Client: The target is a JAB domain-containing protein from Candidatus Bathyarchaeota: MISDLDKVILIERAVIESVLSYAQMLHPREAILLLKGKVDKQRILVNDTWIPPLATHGNTFSTFPLHMLPMDFSIIGVAHSHPSGALRPSVTDLNKFYGRVMVIVAYPYRSEKNIAIFDREGNRLKYEIV

The starting antibody Fv, numbered sequentially along each chain, is: VH: QVQLQESGPGLVKPSETLSLTCTVSGFTVSSNAWHWVRQAPGKGLEWLGVILGPGLKIYNTPFTSRLTISVDTSKNQFSLKLSSVTAADTAVYYCARVKQPSFDHWGQGTLVTVSS VL: EIVLTQSPDFQSVTPKEKVTITCRASQSVRKYLHWYQQKPDQSPKLLIKHASTLMSGIPSRFSGSGSGTDFTLTINSLEAEDAATYYCQQSDSFPLTFGQGTKLEIK

A model of the two together, with the target as the first chain:
Amino acid sequence: MISDLDKVILIERAVIESVLSYAQMLHPREAILLLKGKVDKQRILVNDTWIPPLATHGNTFSTFPLHMLPMDFSIIGVAHSHPSGALRPSVTDLNKFYGRVMVIVAYPYRSEKNIAIFDREGNRLKYEIV
Amino acid sequence: QVQLQESGPGLVKPSETLSLTCTVSGFTVSSNAWHWVRQAPGKGLEWLGVILGPGLKIYNTPFTSRLTISVDTSKNQFSLKLSSVTAADTAVYYCARVKQPSFDHWGQGTLVTVSS
Amino acid sequence: EIVLTQSPDFQSVTPKEKVTITCRASQSVRKYLHWYQQKPDQSPKLLIKHASTLMSGIPSRFSGSGSGTDFTLTINSLEAEDAATYYCQQSDSFPLTFGQGTKLEIK
Repeated sequence: MISDLDKVILIERAVIESVLSYAQMLHPREAILLLKGKVDKQRILVNDTWIPPLATHGNTFSTFPLHMLPMDFSIIGVAHSHPSGALRPSVTDLNKFYGRVMVIVAYPYRSEKNIAIFDREGNRLKYEIV
Repeated sequence: QVQLQESGPGLVKPSETLSLTCTVSGFTVSSNAWHWVRQAPGKGLEWLGVILGPGLKIYNTPFTSRLTISVDTSKNQFSLKLSSVTAADTAVYYCARVKQPSFDHWGQGTLVTVSS
Repeated sequence: EIVLTQSPDFQSVTPKEKVTITCRASQSVRKYLHWYQQKPDQSPKLLIKHASTLMSGIPSRFSGSGSGTDFTLTINSLEAEDAATYYCQQSDSFPLTFGQGTKLEIK
């Protein structure tokens, strides 16, 4: 039996570029994006991004009200940026884990080398760009 | 270096769709934030919206029902469509790039007149 | 939406004078406020980013200050070439917004 964490994680190139571009545009302000996609027995597919309504008012990730998000099963994770350049979650980040995956994008936001994906326990996950 | 150039018809009839293209050189269109800004004659600057890479779009509130911003990666271009135009949409239209939250590169601007 | 109100709308000024243009935001934009110069028939040109950081190639007579809701652009000794319209712009929140502009003319 394959748990969610044993599944193949696939991220569309367009999602990677949107995450990098949004973080670059907002820097040094934190970017927050909802990750949309599909989950089946073998894989987690991230194929879209969405700006949450409340993220446009200068929130940091730590202050973002995740509990006010609409019920939407296609929301499979949250991405947020680290202006500091740290490519790992803080304890506060993990306490705000939402969905199946957490994506961190870190300054300087140049390429997928500045992106990492984590599970609820803070373990770094392998993924493929499609 | 990044260069931006607007192109499209200078005259559009009321109720029709205004369509403009911005050609980008020196950088790939899939990897930045690309904006449209306009300026009515004798008036100030008005932000219309942004596209981030090929997917994420944010439009200014009055334009959410009429505005479409899109990218064409094969031509390294991004575009603007504004439907149901009126004389109030007469303006100089600029394409622009944002890097580290300021507009650091602008096209030269193109005047679009909405008239019968 | 954050409204930026500039003052004055128009000013006719003598060369070598100090010019001060203000920008007031309807709510805090922290330091994410930028200043642009636009000459007739030209695209806007970025002068100052993040309230006070002077862009490369911009004369040192230009300076910016402020944070939160109140911002100032200063030209310490006006030159004839500084006749233009000046805009503030905030990037703290979407939608991105500009002030209404301040037109400077030389007497």

Consultant: The structures and the effect of every swap are inferred by computation, not measured.

Client: VH N32 only grazes target S21. Could you tell me whether VH N32Y improves affinity?

Consultant: No, predicted affinity drops. The mutant cannot be placed reliably on the target, so its contacts offer no explanation.

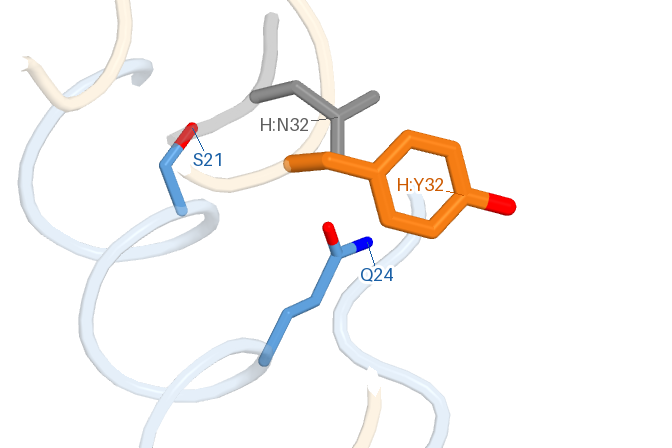
VH N32Y near target S21 and Q24, with the old side chain gray, the new one orange and target residues blue. In every panel, a dashed line is a polar contact in that particular model; the text follows the consensus of the predictions, so the two can differ.

Client: VH L52 rests against target S21, Y22 and M25. Does VH L52R favour or disfavour binding?

Consultant: It strongly disfavours predicted binding. No trustworthy pose emerges, but a long, charged arginine probably suits this largely nonpolar patch poorly.

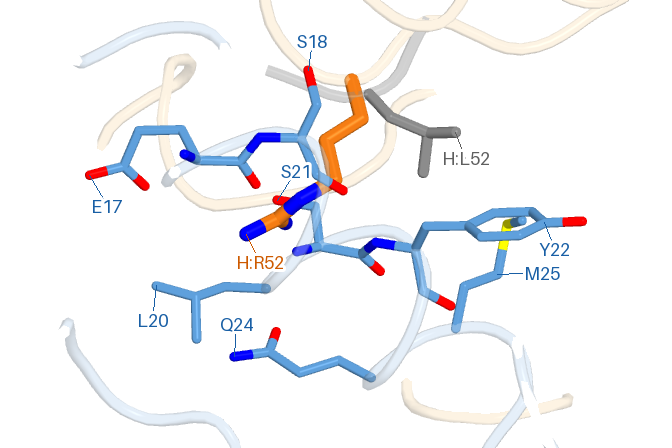
VH L52R overlaid on the baseline pose, near target S21, Y22 and M25.

Client: VH P101, in CDR-H3, brushes target M25 and H27. Does VH P101Q reduce the binder's hold?

Consultant: No, the predicted hold becomes much firmer, and this mutant becomes the baseline. VH Q101 makes a backbone-to-backbone hydrogen bond with target M25, and lies against L26 while bonding to its backbone. Neighbouring VH Q100 gains backbone bonds to target Q24 and M25. Proline lacks a backbone NH and restricts the loop, so removing it probably permits this pairing.

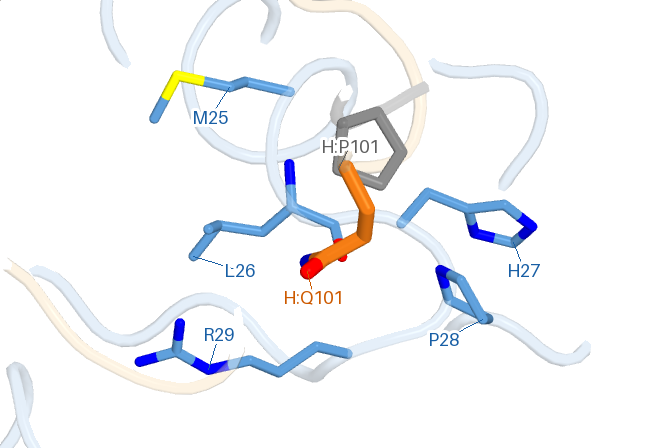
VH P101Q with target M25, L26 and H27.

Client: VL S93 lightly touches target R29, T56, H57 and G58. Should I prioritize VL S93Q?

Consultant: There is no particular reason to; predicted binding is about unchanged. Glutamine merely skims target R29 and H57.

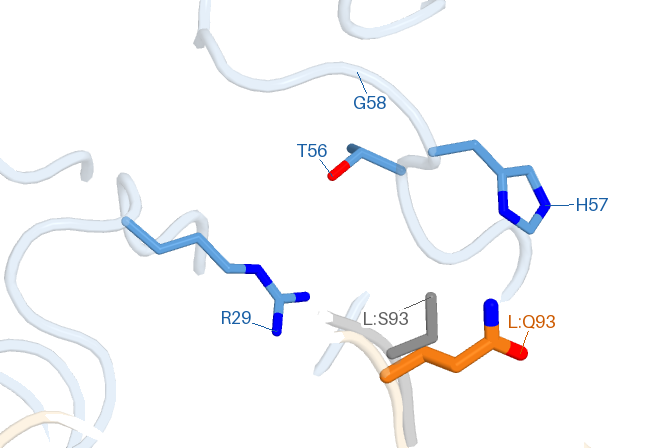
VL S93Q with target R29, T56, H57 and G58.

Client: VH G55, in CDR-H2, has no consistent target contact. What happens to binding with VH G55R?

Consultant: It is predicted to go up, and the swap joins the baseline. Arginine forms a salt bridge with target E12, lies along A14 and V15, and hydrogen-bonds to the N47 backbone, while its own backbone bonds to S18. Its length likely lets it cross nonpolar surface to reach an opposite charge.

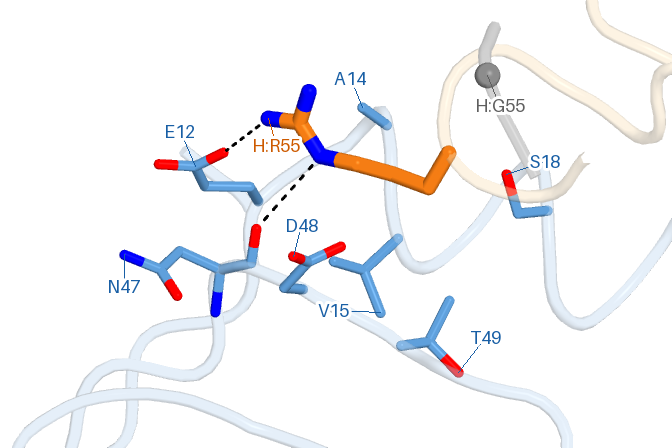
VH G55R with target E12, A14, V15, S18 and N47.

Client: VH G53 sits just within reach of target E17, S18 and S21. Can you tell me whether VH G53N improves affinity?

Consultant: No, modelled affinity drops sharply. Asparagine hydrogen-bonds to target S18, but the backbones of VH N32 and L52 lose their bonds to target S21 and S18, respectively. A side chain here may push the loops off the target helix.

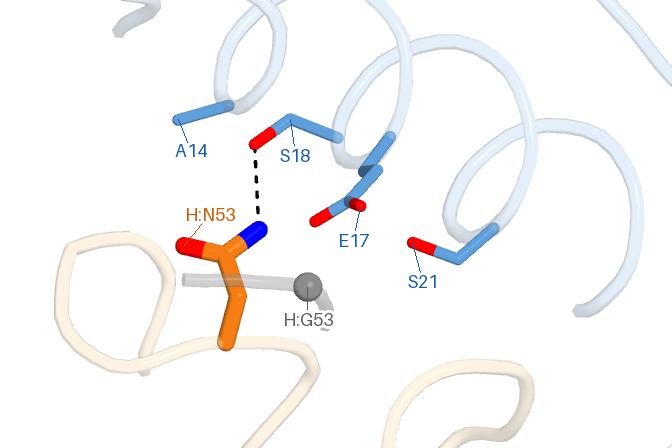
VH G53N with target E17, S18 and S21.

Client: At that same glycine, comment on whether VH G53H favours binding.

Consultant: It disfavours predicted binding. Histidine contacts target A14 and hydrogen-bonds to E17, yet the same backbone bonds disappear. The new contacts apparently cannot make up for the disturbed fit.

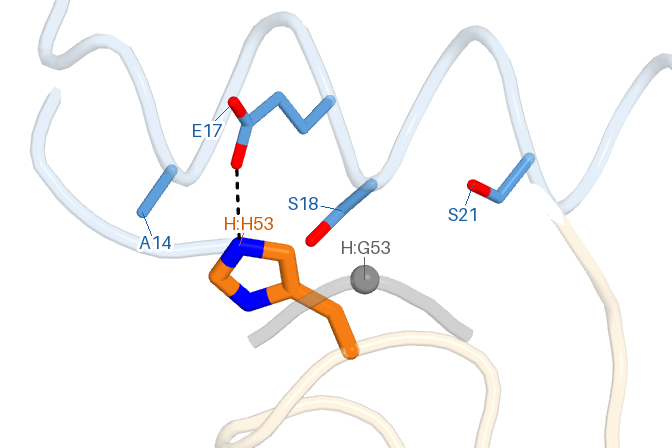
VH G53H with target A14, E17, S18 and S21.

Client: VH V98 leans on target M25. Does VH V98L reduce the hold?

Consultant: No, the modelled hold is essentially unaffected. Leucine also meets M25, so a slightly larger aliphatic group seems tolerated. The baseline keeps valine.

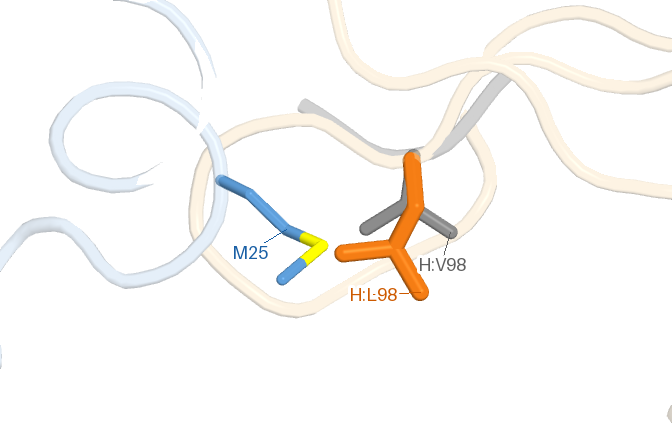
VH V98L with target M25.

Client: VH Q101 now bonds to the backbones of target M25 and L26, and rests against L26 and R29. Should I prioritize VH Q101T?

Consultant: Not especially; expected binding is much the same. Threonine loses the bond to L26 but keeps the other contacts, suggesting that bond is dispensable.

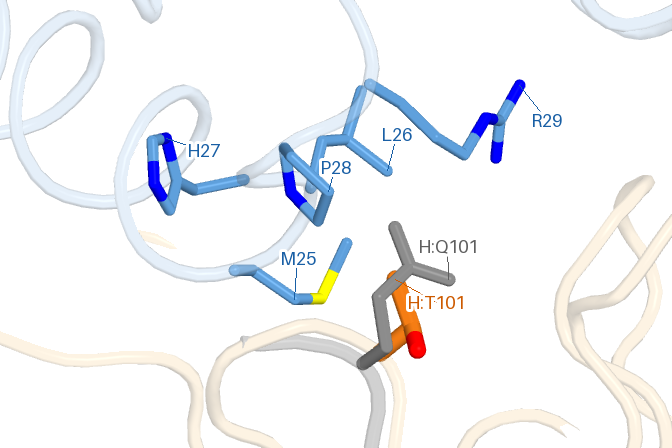
VH Q101T with target M25, L26 and R29.

Client: Back at the valine touching target M25, what happens with VH V98Y?

Consultant: Predicted binding goes down. Tyrosine still meets M25, but VH N32 loses its bond to target S21, and VH Q101 leaves target R29. The ring may be bulky enough to shift the surrounding loops.

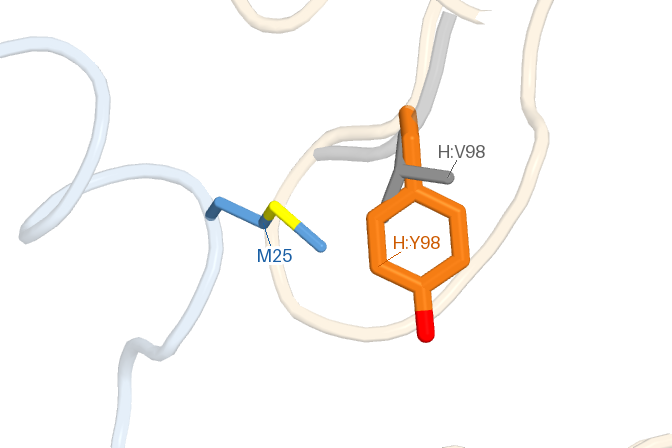
VH V98Y with target M25.

Client: VL R30 puts a positive charge near target R29. Does VL R30G improve affinity?

Consultant: No, computed affinity is about steady. Glycine has no lasting target contact. VL D92 gains a salt bridge to target R29, while VL S91 and VH Q101 lose their contacts with it, perhaps cancelling any relief from repulsion.

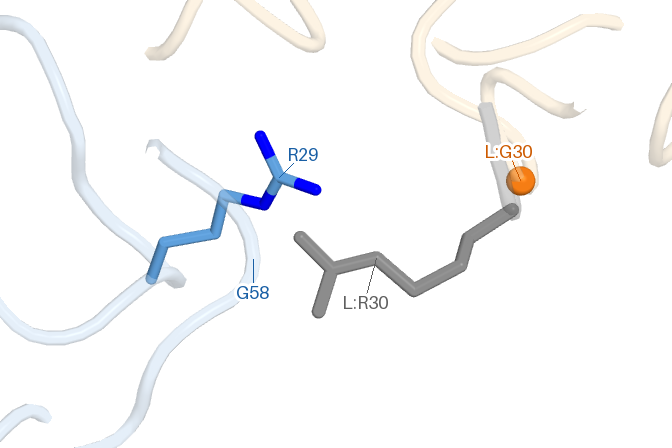
VL R30G with target R29 and G58.

Client: Returning to the glutamine against target M25, L26 and R29, does VH Q101G favour or disfavour binding?

Consultant: It does neither in the predictions. Glycine gives up the packing but retains the backbone bond to M25. Since glutamine, threonine and glycine fare alike, the earlier gain probably comes from removing proline. Glutamine stays.

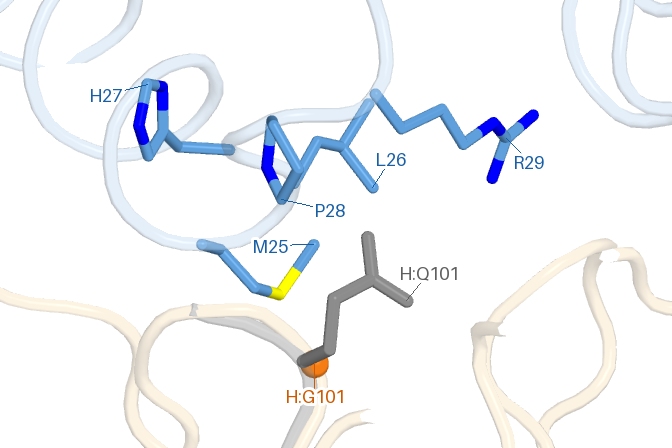
VH Q101G with target M25, L26 and R29.

Client: VL S93 now only skims target T56. May I ask whether VL S93G loosens the hold?

Consultant: No, the predicted hold hardly changes. Glycine brushes target R29 and H57, and this side chain again seems to matter little.

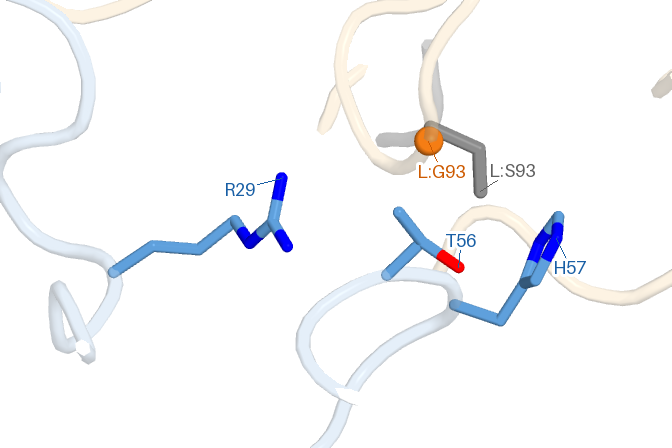
VL S93G with target R29, T56 and H57.

Client: VH P54 sits against target A14. Should VH P54A be a priority?

Consultant: No particular reason; modelled binding is about unchanged. Alanine makes no stable target contact, so the proline's packing seems to contribute little.

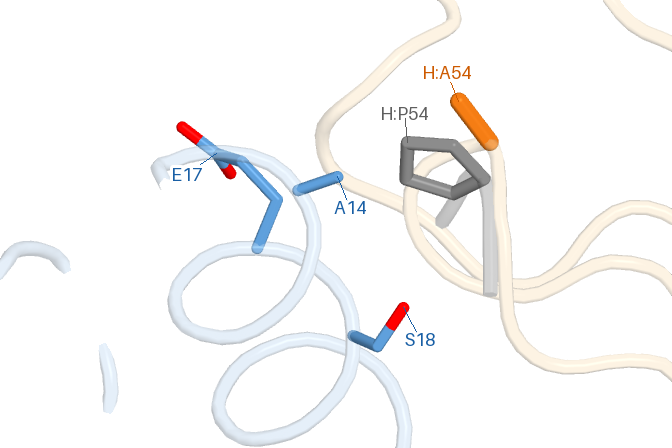
VH P54A with target A14, E17 and S18.

Client: VH L56 nestles among target S18, Y22, L33, T49, W50 and I51. What happens with VH L56H?

Consultant: Binding is expected to go down. Histidine hydrogen-bonds to target T49 and still touches W50 and I51, but no longer packs against S18, Y22 or L33. A polar ring probably fills this mostly hydrophobic pocket less well.

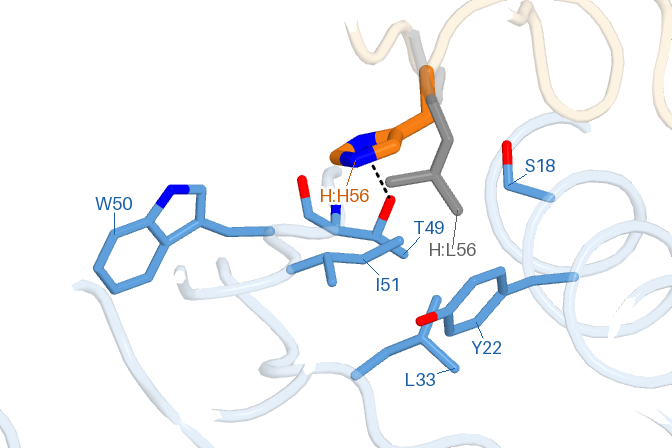
VH L56H with target Y22, L33, T49, W50 and I51.

Client: VH S31, in CDR-H1, makes glancing contact with target S21 and Q24. Would you tell me whether VH S31L improves affinity?

Consultant: Yes, predicted affinity improves, and the swap enters the baseline. Leucine settles against target E17 and L20, likely covering nonpolar helix surface that serine cannot reach.

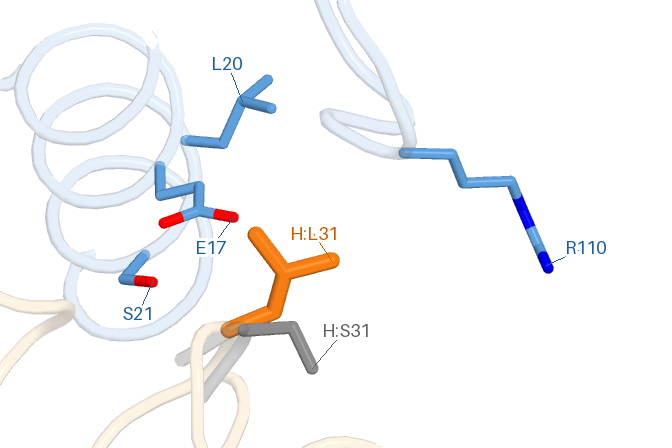
VH S31L with target E17, L20 and S21.

Client: VH G53 still grazes target E17, S18 and S21. Does VH G53A favour or disfavour binding?

Consultant: It disfavours computed binding. Alanine scarcely meets E17 and S18, and the VH N32 and L52 backbone bonds vanish again. Even a methyl group seems too much, suggesting the loop needs glycine's small size or backbone freedom.

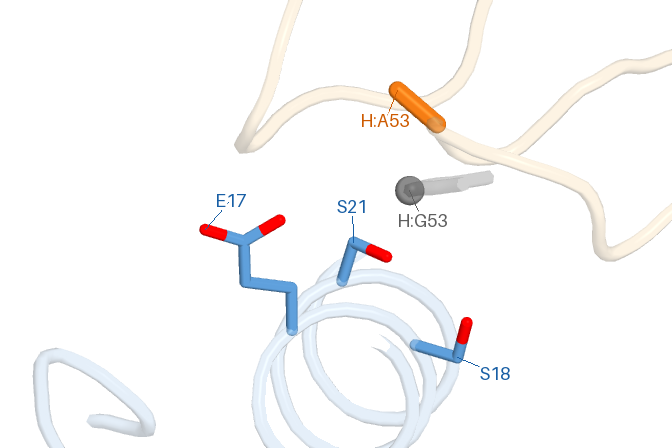
VH G53A with target E17, S18 and S21.

Client: Which design comes out best?

Consultant: VH S31L/G55R/P101Q with VL unchanged, predicted to bind far better than the start: VH: QVQLQESGPGLVKPSETLSLTCTVSGFTVSLNAWHWVRQAPGKGLEWLGVILGPRLKIYNTPFTSRLTISVDTSKNQFSLKLSSVTAADTAVYYCARVKQQSFDHWGQGTLVTVSS VL: EIVLTQSPDFQSVTPKEKVTITCRASQSVRKYLHWYQQKPDQSPKLLIKHASTLMSGIPSRFSGSGSGTDFTLTINSLEAEDAATYYCQQSDSFPLTFGQGTKLEIK

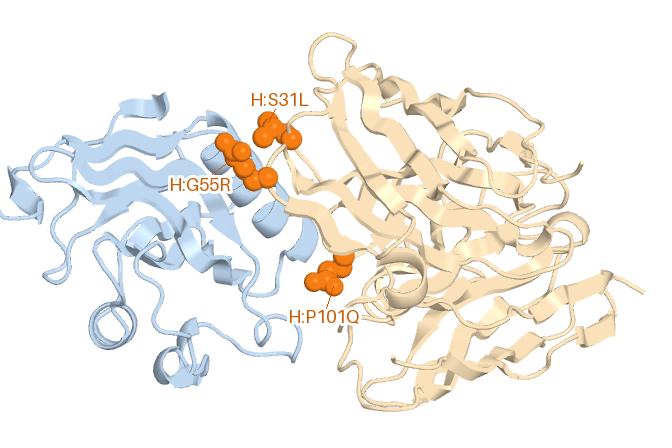
The final complex, with the target pale blue, the binder pale orange and the changed side chains as orange spheres.

Client: What does this target want from a binder?

Consultant: The predictions favour a close fit along the target helix around S18 to M25. That means nonpolar side chains: leucine at VH 31 against target L20, at VH 52 against Y22 and M25, and at VH 56 in the pocket by L33 and W50, plus valine or leucine at VH 98. Arginine at VH 55 complements target E12. Backbone hydrogen bonds appear to need glycine at VH 53 and a free backbone NH at VH 101.

VH 54, VL 30 and VL 93 tolerate the swaps tried. The predictions disfavour proline at VH 101, side chains at VH 53, arginine at VH 52, histidine at VH 56, and tyrosine at VH 32 or 98.